# Designing a minibinder against a tetratricopeptide repeat protein

The target is a tetratricopeptide repeat protein from Cytophagales.

Target sequence: MNQDRINQLKKFIEEDPNDPFPKYALALEHLKDNKTISRQLFEELLEKHPDYLGTYYHAAALFAELDEFDIAEDIYKRGIDQAKNQKDAHSLKELQSAYLNFQFEN

Starting binder sequence: SEEEEEEEEEQILFYEYVLMVLDKVQKAVPKAGGSIASKRKIIKVLRILIKQIEKETDEIPLSEEIREKIEEILDILREILAELEAEAA

Backbone model:
Amino acid sequence: MNQDRINQLKKFIEEDPNDPFPKYALALEHLKDNKTISRQLFEELLEKHPDYLGTYYHAAALFAELDEFDIAEDIYKRGIDQAKNQKDAHSLKELQSAYLNFQFEN
Amino acid sequence: SEEEEEEEEEQILFYEYVLMVLDKVQKAVPKAGGSIASKRKIIKVLRILIKQIEKETDEIPLSEEIREKIEEILDILREILAELEAEAA
């Protein structure tokens, strides 16, 4: 866990709370050591920043790791729809591949 | 036109998705080995995927060439499904 980076990200969030990127980066910093914090940050990102495509892959993977399969499936589907709406072919392919893997593994 | 470019991109992205489905299925089947439970899981997922591809094939404006390629892949998926169903019966 990188406490200096965490503190810097928290400061960026205070300076611009409408920017999803520092919240997203903070959720990633906590993924290994504090899944409760990561879950809460991803839930906030999904609610307040549904157009931020970076969230969907990692949030769905976390919920699947936590055995929250119905939630993970919903997040994958929402991310795929959002990537289509934004015409982001790279995100679409990444999410489609991850969702297929999820379906065959779970 | 922008509409024509978007339709061409949509059908290409859909075709690439269908190829991805085939690739994932072809990798999943050998990993099941002789496990009936694993085969039944693949059967469940594959039925869903085939139904979704069939629906989108009817909804997305597809050139004749791309439609034919997708139908060829669907035939392969249907054959894999039928073989798994016979093995898991």
């Amino acid at each position: 866990m990188n406490q200096d980076r965490i503190n810097q990200l928290k400061k960026f969030i205070e300076e611009d709370p409408n920017d999803p990127f520092p919240k997203y980066a903070l959720a990633l910093e906590h993924l290994k050591d504090n899944k409760t914090i990561s879950r809460q940050l991803f839930e906030e990102l999904l609610e307040k920043h549904p157009d931020y495509l970076g969230t969907y892959y990692h949030a769905a993977a976390l919920f699947a790791e936590l055995d929250e399969f119905d939630i993970a499936e919903d997040i994958y589907k929402r991310g795929i729809d959002q990537a289509k709406n934004q015409k982001d072919a790279h995100s679409l392919k990444e999410l489609q591949s991850a969702y297929l893997n999820f379906q065959f593994e779970n | 036109s922008e509409e024509e470019e978007e339709e061409e991109e949509e059908q290409i992205l859909f075709y690439e998705y269908v190829l991805m489905v085939l690739d994932k299925v072809q990798k999943a089947v050998p990993k099941a080995g002789g496990s009936i439970a694993s085969k039944r899981k693949i059967i469940k997922v594959l039925r869903i995927l085939i139904k979704q591809i069939e629906k989108e094939t009817d909804e997305i404006p597809l050139s004749e060439e791309i439609r034919e390629k997708i139908e060829e892949i669907l035939d392969i998926l249907r054959e894999i499904l039928a073989e798994l169903e016979a093995e898991a019966a």

All structures and effects on binding described here come from computational prediction, and none has been measured in a laboratory.

## 1. What does lysine in place of the binder's Glu9 do?

This mutant is expected to be a weaker binder, so the starting design remains the parent sequence. Neither side chain, on the binder's first helix, holds a steady contact with the target, and binder Lys41 even gains a hydrogen bond to the backbone of target Asn106. The contacts do not explain the loss, though the charge reversal may matter.

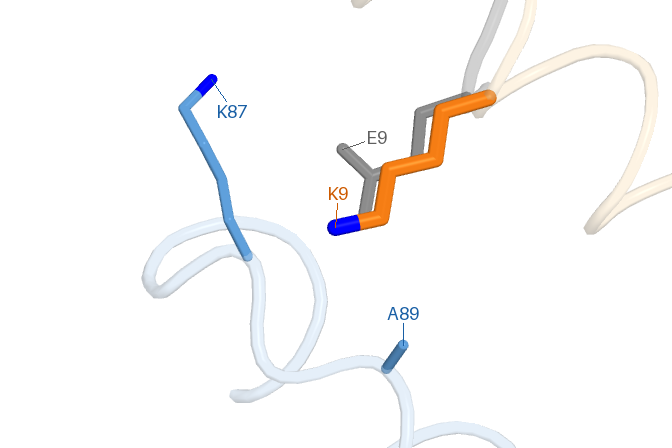
Lysine (orange) in place of Glu9 (gray), with target Lys87 and Ala89 in blue. These views use one predicted model apiece and draw its polar contacts as dashes; a bond that most other predictions lack is treated as absent in the text.

## 2. What about tryptophan in place of Glu16, with serine in place of Tyr17?

A much weaker binder is expected. In the parent sequence, Glu16 forms a salt bridge with target Lys93, and Tyr17 rests against target Gln96 and Leu100. The mutant cannot be placed reliably on the target. Losing either the charge pair or the aromatic surface could be responsible.

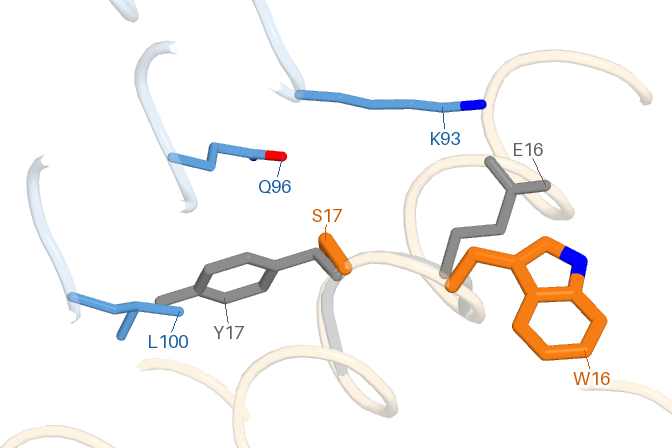
Tryptophan in place of Glu16 and serine in place of Tyr17, overlaid on the parent's pose beside target Lys93, Gln96 and Leu100.

## 3. How does aspartate in place of Glu6 fare?

Predicted binding is about the same, and the substitution is not kept. Binder Glu6 lies against Lys87 in a target loop, and the shorter aspartate makes a salt bridge with that lysine. Either acid seems to suit this positively charged neighbor.

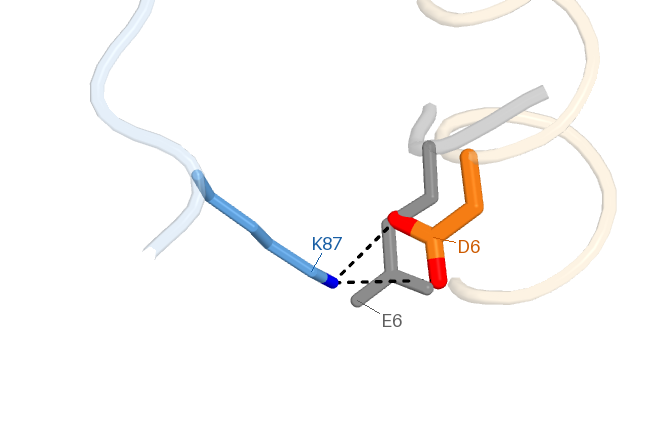
Aspartate in place of Glu6, beside target Lys87.

## 4. What happens with phenylalanine in place of Val21?

The mutant is expected to be a far weaker binder. Binder Val21 touches target Leu100, and phenylalanine reaches Phe104 as well. Elsewhere, however, binder Lys24, Lys41 and Leu49 lose their packing against target Phe104, Asn106 and Leu100, respectively. The large ring probably wins its new contact by crowding its neighbors.

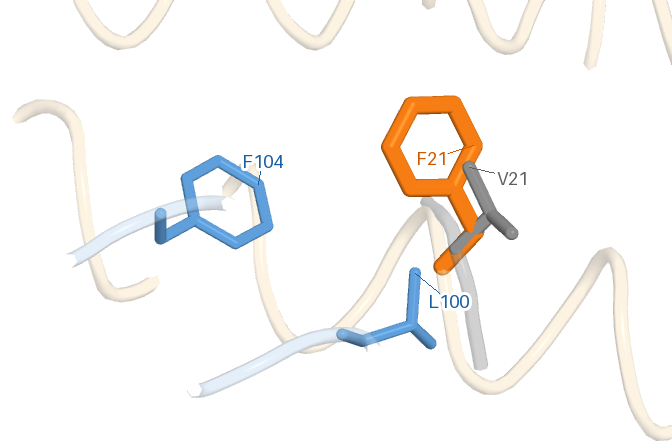
Phenylalanine in place of Val21, with target Leu100 and Phe104.

## 5. And asparagine in place of Val21?

This too is expected to be a much weaker binder. Where valine sat against target Leu100, the prediction now offers no dependable arrangement. Asparagine is close to valine in size, but its amide is costly to bury against a hydrocarbon. Together, the two mutants suggest that position 21 needs to be both compact and nonpolar.

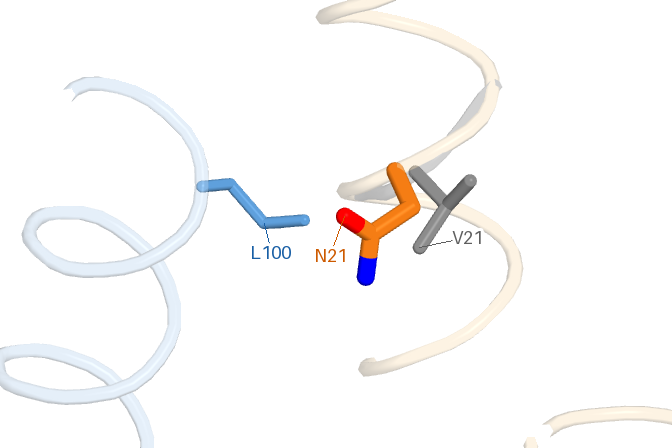
Asparagine in place of Val21, overlaid on the parent's pose next to target Leu100.

## 6. What follows from proline in place of Lys24?

Binding is predicted to be far weaker. Binder Lys24 hydrogen bonds to target Ser97 and Asn101 while its long chain lies along Ser97, Leu100 and Phe104. Proline retains only the Phe104 contact. It also lacks the backbone hydrogen that a helix relies on, so it may distort the first helix.

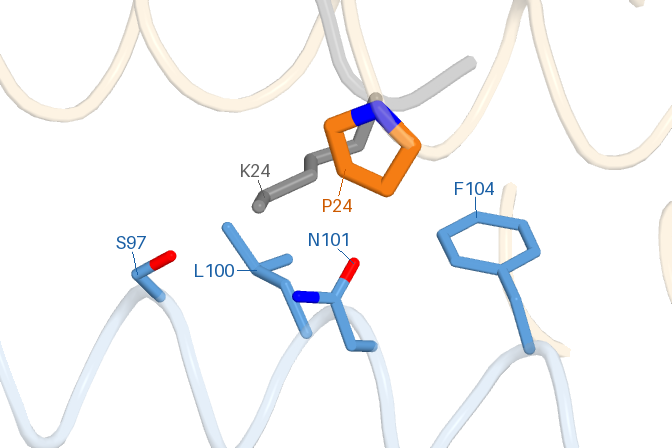
Proline in place of Lys24, with target Ser97, Leu100, Asn101 and Phe104.

## 7. What if we put threonine in place of Met20 and asparagine in place of Lys41?

We should expect a much weaker binder. Binder Met20 spans target Lys93, Gln96, Ser97 and Leu100. Lys41, on the binder's second helix, hydrogen bonds to the backbone of target Glu105 and touches Asn106. The mutant yields no trustworthy complex. Both new side chains may be too short, but their effects cannot be separated.

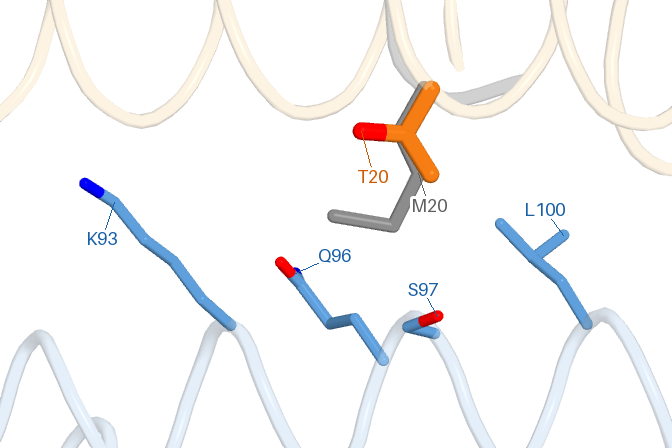
Threonine in place of Met20, with target Lys93, Gln96, Ser97 and Leu100.

## 8. How does phenylalanine in place of Leu13 compare?

It is expected to be a weaker binder than the parent sequence. Binder Leu13 only grazes target Ala89, Leu92 and Lys93, whereas phenylalanine settles against Ala89. That firmer contact does not account for the decline; perhaps a rigid ring is too bulky for this spot.

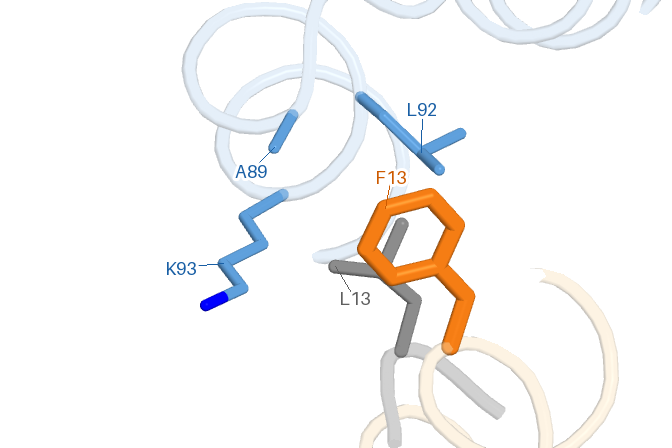
Phenylalanine in place of Leu13, near target Ala89, Leu92 and Lys93.

## 9. What comes of histidine in place of Met20, plus methionine in place of Val25?

The pair is expected to make a far weaker binder. The parent sequence lays Met20 along the target helix from Lys93 to Leu100 and sets Val25 against target Phe104, while the mutant's position is uncertain. Histidine is more polar and less flexible than methionine, and methionine is longer than valine. Either mismatch might spoil the fit.

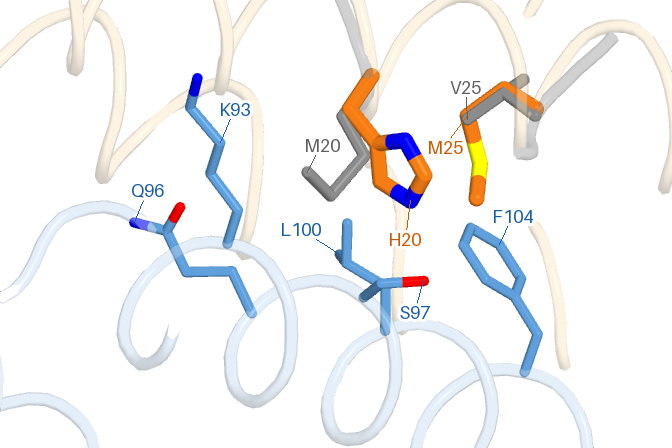
Histidine in place of Met20 and methionine in place of Val25, overlaid on the parent's pose with target Lys93, Gln96, Ser97, Leu100 and Phe104.

## 10. What about aspartate in place of Glu6, with leucine in place of Glu9?

The prediction is a much weaker binder. Binder Glu6 touches target Lys87 and Glu9 has no lasting partner, but no reliable mutant complex is available for comparison. Since Asp6 alone changed little, suspicion falls on Leu9. Both substitutions tried at position 9 remove a negative charge, which may help in ways that direct contacts do not reveal.

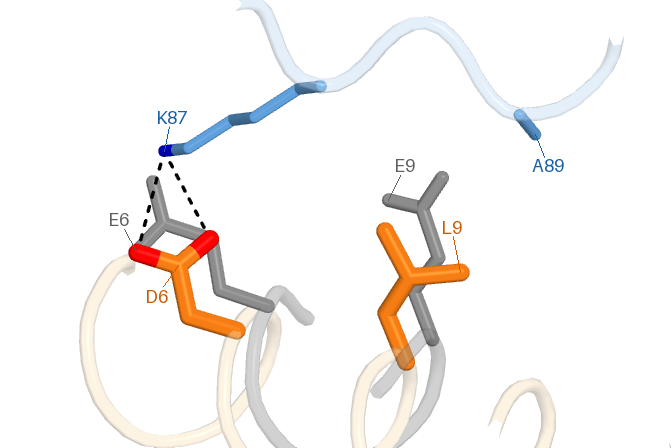
Aspartate in place of Glu6 and leucine in place of Glu9, with target Lys87 and Ala89.

## 11. What do tyrosines in place of Leu13 and Lys24 do?

This mutant is expected to be a far weaker binder. It also docks differently: Tyr13 brushes target Lys32, while Tyr24 hydrogen bonds to target Asp19 and leans on Phe21. Losing the lysine's hydrogen bonds to target Ser97 and Asn101 could explain the move, though a ring at position 13 may contribute.

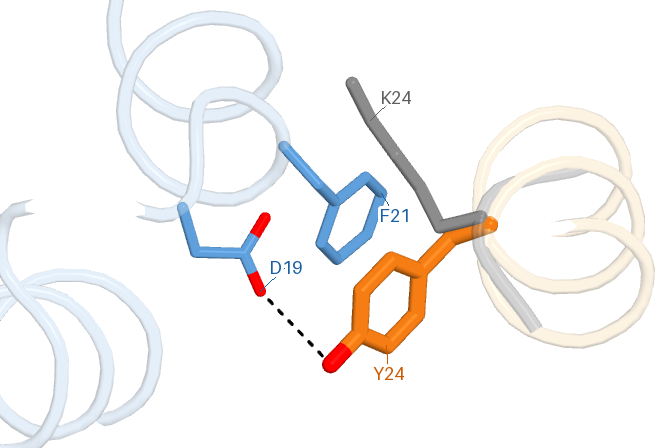
Tyrosine in place of Lys24, with the parent binder overlaid on the new pose near target Asp19 and Phe21.

## 12. How about glutamine in place of Lys41 and alanine in place of Leu49?

A much weaker binder is again expected. Binder Gln41 hydrogen bonds to the target backbone at Gln103 instead of Glu105. Ala49 gives up leucine's contacts with target Leu100 and Phe104, and binder Tyr17 and Lys24 lose their hold on Leu100 and Phe104, respectively. Thinner hydrophobic packing is a plausible cause, although neither substitution is tested alone.

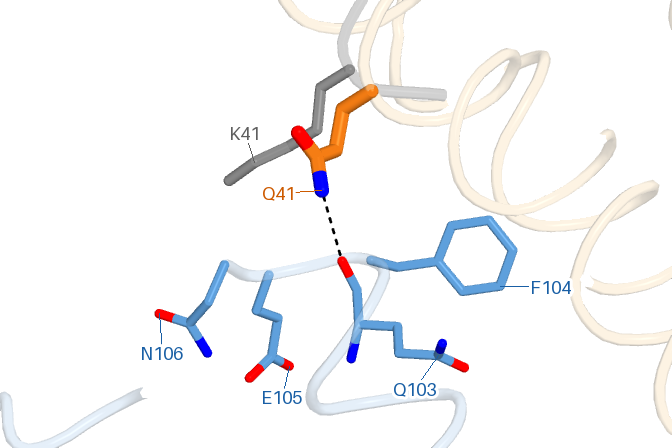
Glutamine in place of Lys41, with target Gln103, Phe104, Glu105 and Asn106.

## 13. And valine in place of Ile42, with serine in place of Leu49?

Here the expectation is a weaker binder. Val42 keeps isoleucine's contact with target Phe104, but Ser49 leaves that ring and scarcely reaches Leu100. Binder Tyr17, Val25 and Lys41 also lose packing, and a new salt bridge from binder Glu56 to target Lys84 apparently fails to compensate. Both mutants that shrink Leu49 suffer, which suggests its bulk is useful.

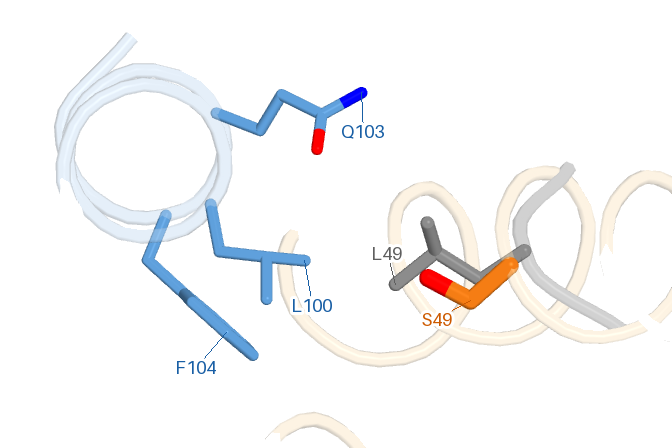
Serine in place of Leu49, with target Leu100, Gln103 and Phe104.

## 14. What happens with asparagine in place of Leu13?

The mutant is expected to be a stronger binder, and it becomes the parent sequence. Leucine only skimmed target Ala89, Leu92 and Lys93, whereas asparagine sits against Leu92. Meanwhile, binder Ala28 loosens its contact with target Phe104. Given the phenylalanine result, a smaller, polar side chain may fit position 13 better.

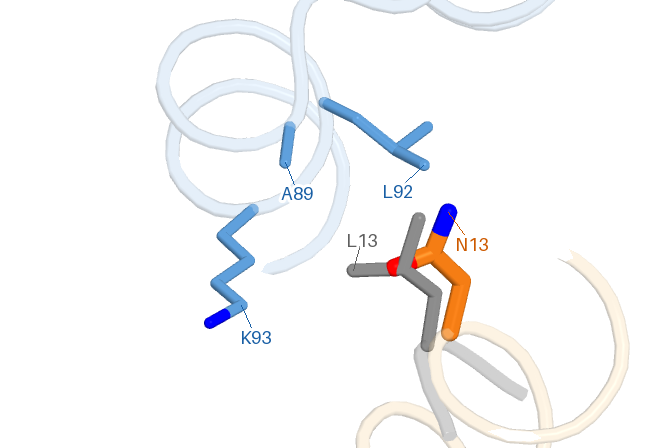
Asparagine in place of Leu13, near target Ala89, Leu92 and Lys93.

## 15. What if we now put aspartate in place of Glu6 and leucine in place of Ala28?

A stronger binder is expected, and both substitutions join Asn13 in the parent sequence. Glu6 already had a salt bridge to target Lys87 in this background, and Asp6 keeps it while giving up the packing. Leu28 presses against target Phe104, which alanine hardly reached. That hydrophobic contact is the likelier source of the gain, but Leu28 is not tested alone.

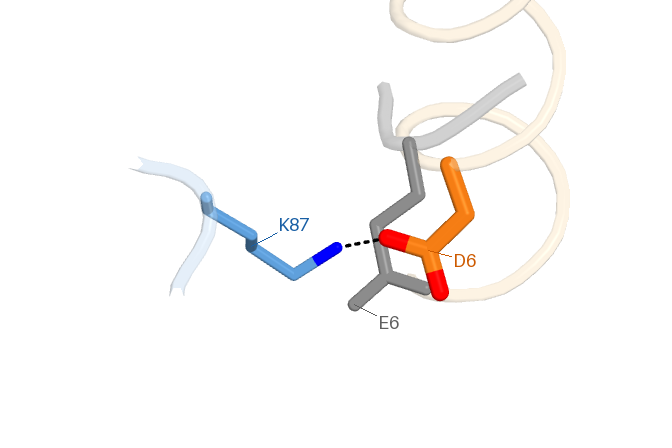
Aspartate in place of Glu6, shown with target Lys87.

## 16. How does glutamate in place of Met20 fare?

It is expected to be a much weaker binder and is set aside. Glutamate hydrogen bonds to target Ser97 and still touches Leu100, but lacks methionine's contacts with Lys93 and Gln96. Binder Asp6 loses its salt bridge, and Asn13 and Tyr17 part from target Leu92 and Leu100, respectively. A hydrogen bond probably cannot repay the cost of burying a charge here.

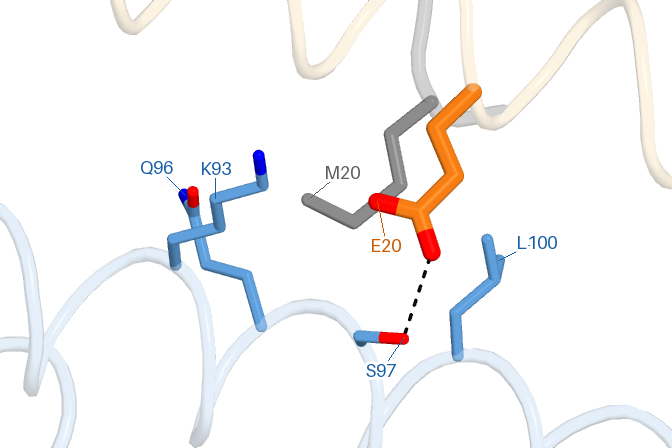
Glutamate in place of Met20, with target Lys93, Gln96, Ser97 and Leu100.

## 17. What about phenylalanine in place of Tyr17, with valine in place of Leu28?

The mutant is expected to bind about as well as the parent sequence, which stays. Phe17 keeps the contacts with target Gln96 and Leu100, suggesting that tyrosine's hydroxyl is dispensable, and Val28 still reaches target Phe104. Binder Lys24 shifts its packing from target Ser97 and Leu100 to Asn101 and Phe104, losing its hydrogen bond to Ser97.

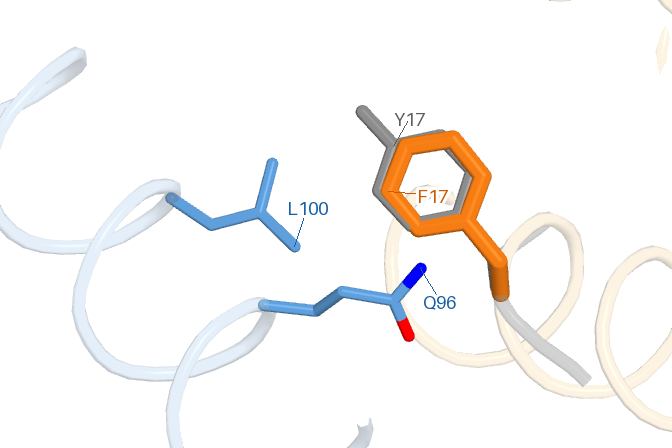
Phenylalanine in place of Tyr17, with target Gln96 and Leu100.

## 18. What comes of valine in place of Leu28 and asparagine in place of Ser35?

Expected binding is essentially unchanged, and neither substitution is kept. Binder position 35 lies in a loop and has no steady target contact with either side chain. Val28 meets target Phe104 as leucine did, and binder Lys24 shifts just as in the previous mutant. The shared valine probably causes that shift, at little apparent cost.

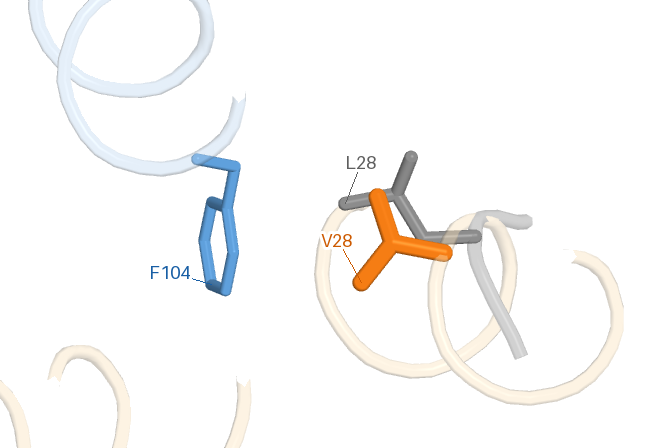
Valine in place of Leu28, beside target Phe104.

## What does this target want from a binder?

The best design carries aspartate in place of Glu6, asparagine in place of Leu13 and leucine in place of Ala28. It is expected to be a much stronger binder than the starting design, and its interface is predicted with confidence.

Final sequence: SEEEEDEEEEQINFYEYVLMVLDKVQKLVPKAGGSIASKRKIIKVLRILIKQIEKETDEIPLSEEIREKIEEILDILREILAELEAEAA

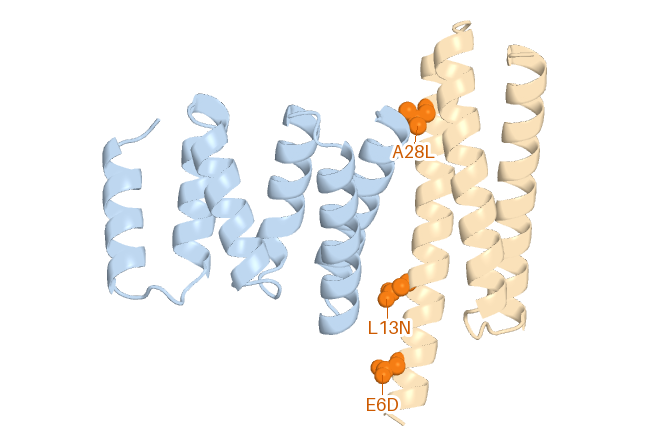
The whole final complex, with the target in pale blue, the binder in pale orange and the side chains that differ from the start as orange spheres.

The predictions favor a closely fitted hydrophobic surface around target Leu100 and Phe104. The binder's first helix supplies an aromatic ring at 17, flexible methionine at 20, compact valines at 21 and 25, and leucine or valine at 28. Its second helix adds Val45 and Leu49, with Lys41 touching target Asn106.

Around that core, they favor polar side chains on the binder: acids at 6 and 16 to pair with target Lys87 and Lys93, asparagine at 13 against target Leu92, and lysine at 24 to hydrogen bond with target Ser97 and Asn101. Binder Glu9 also seems worth keeping, despite having no steady contact.

The predictions disfavor phenylalanine at binder positions 13 and 21, a polar amide at 21, a negative charge at 20 and proline at 24. Paired substitutions argue, less directly, against shrinking Leu49 or removing the acid at 16 together with the ring at 17. A new contact is best judged by what happens around it, since several mutants gain one and are still expected to be weaker binders.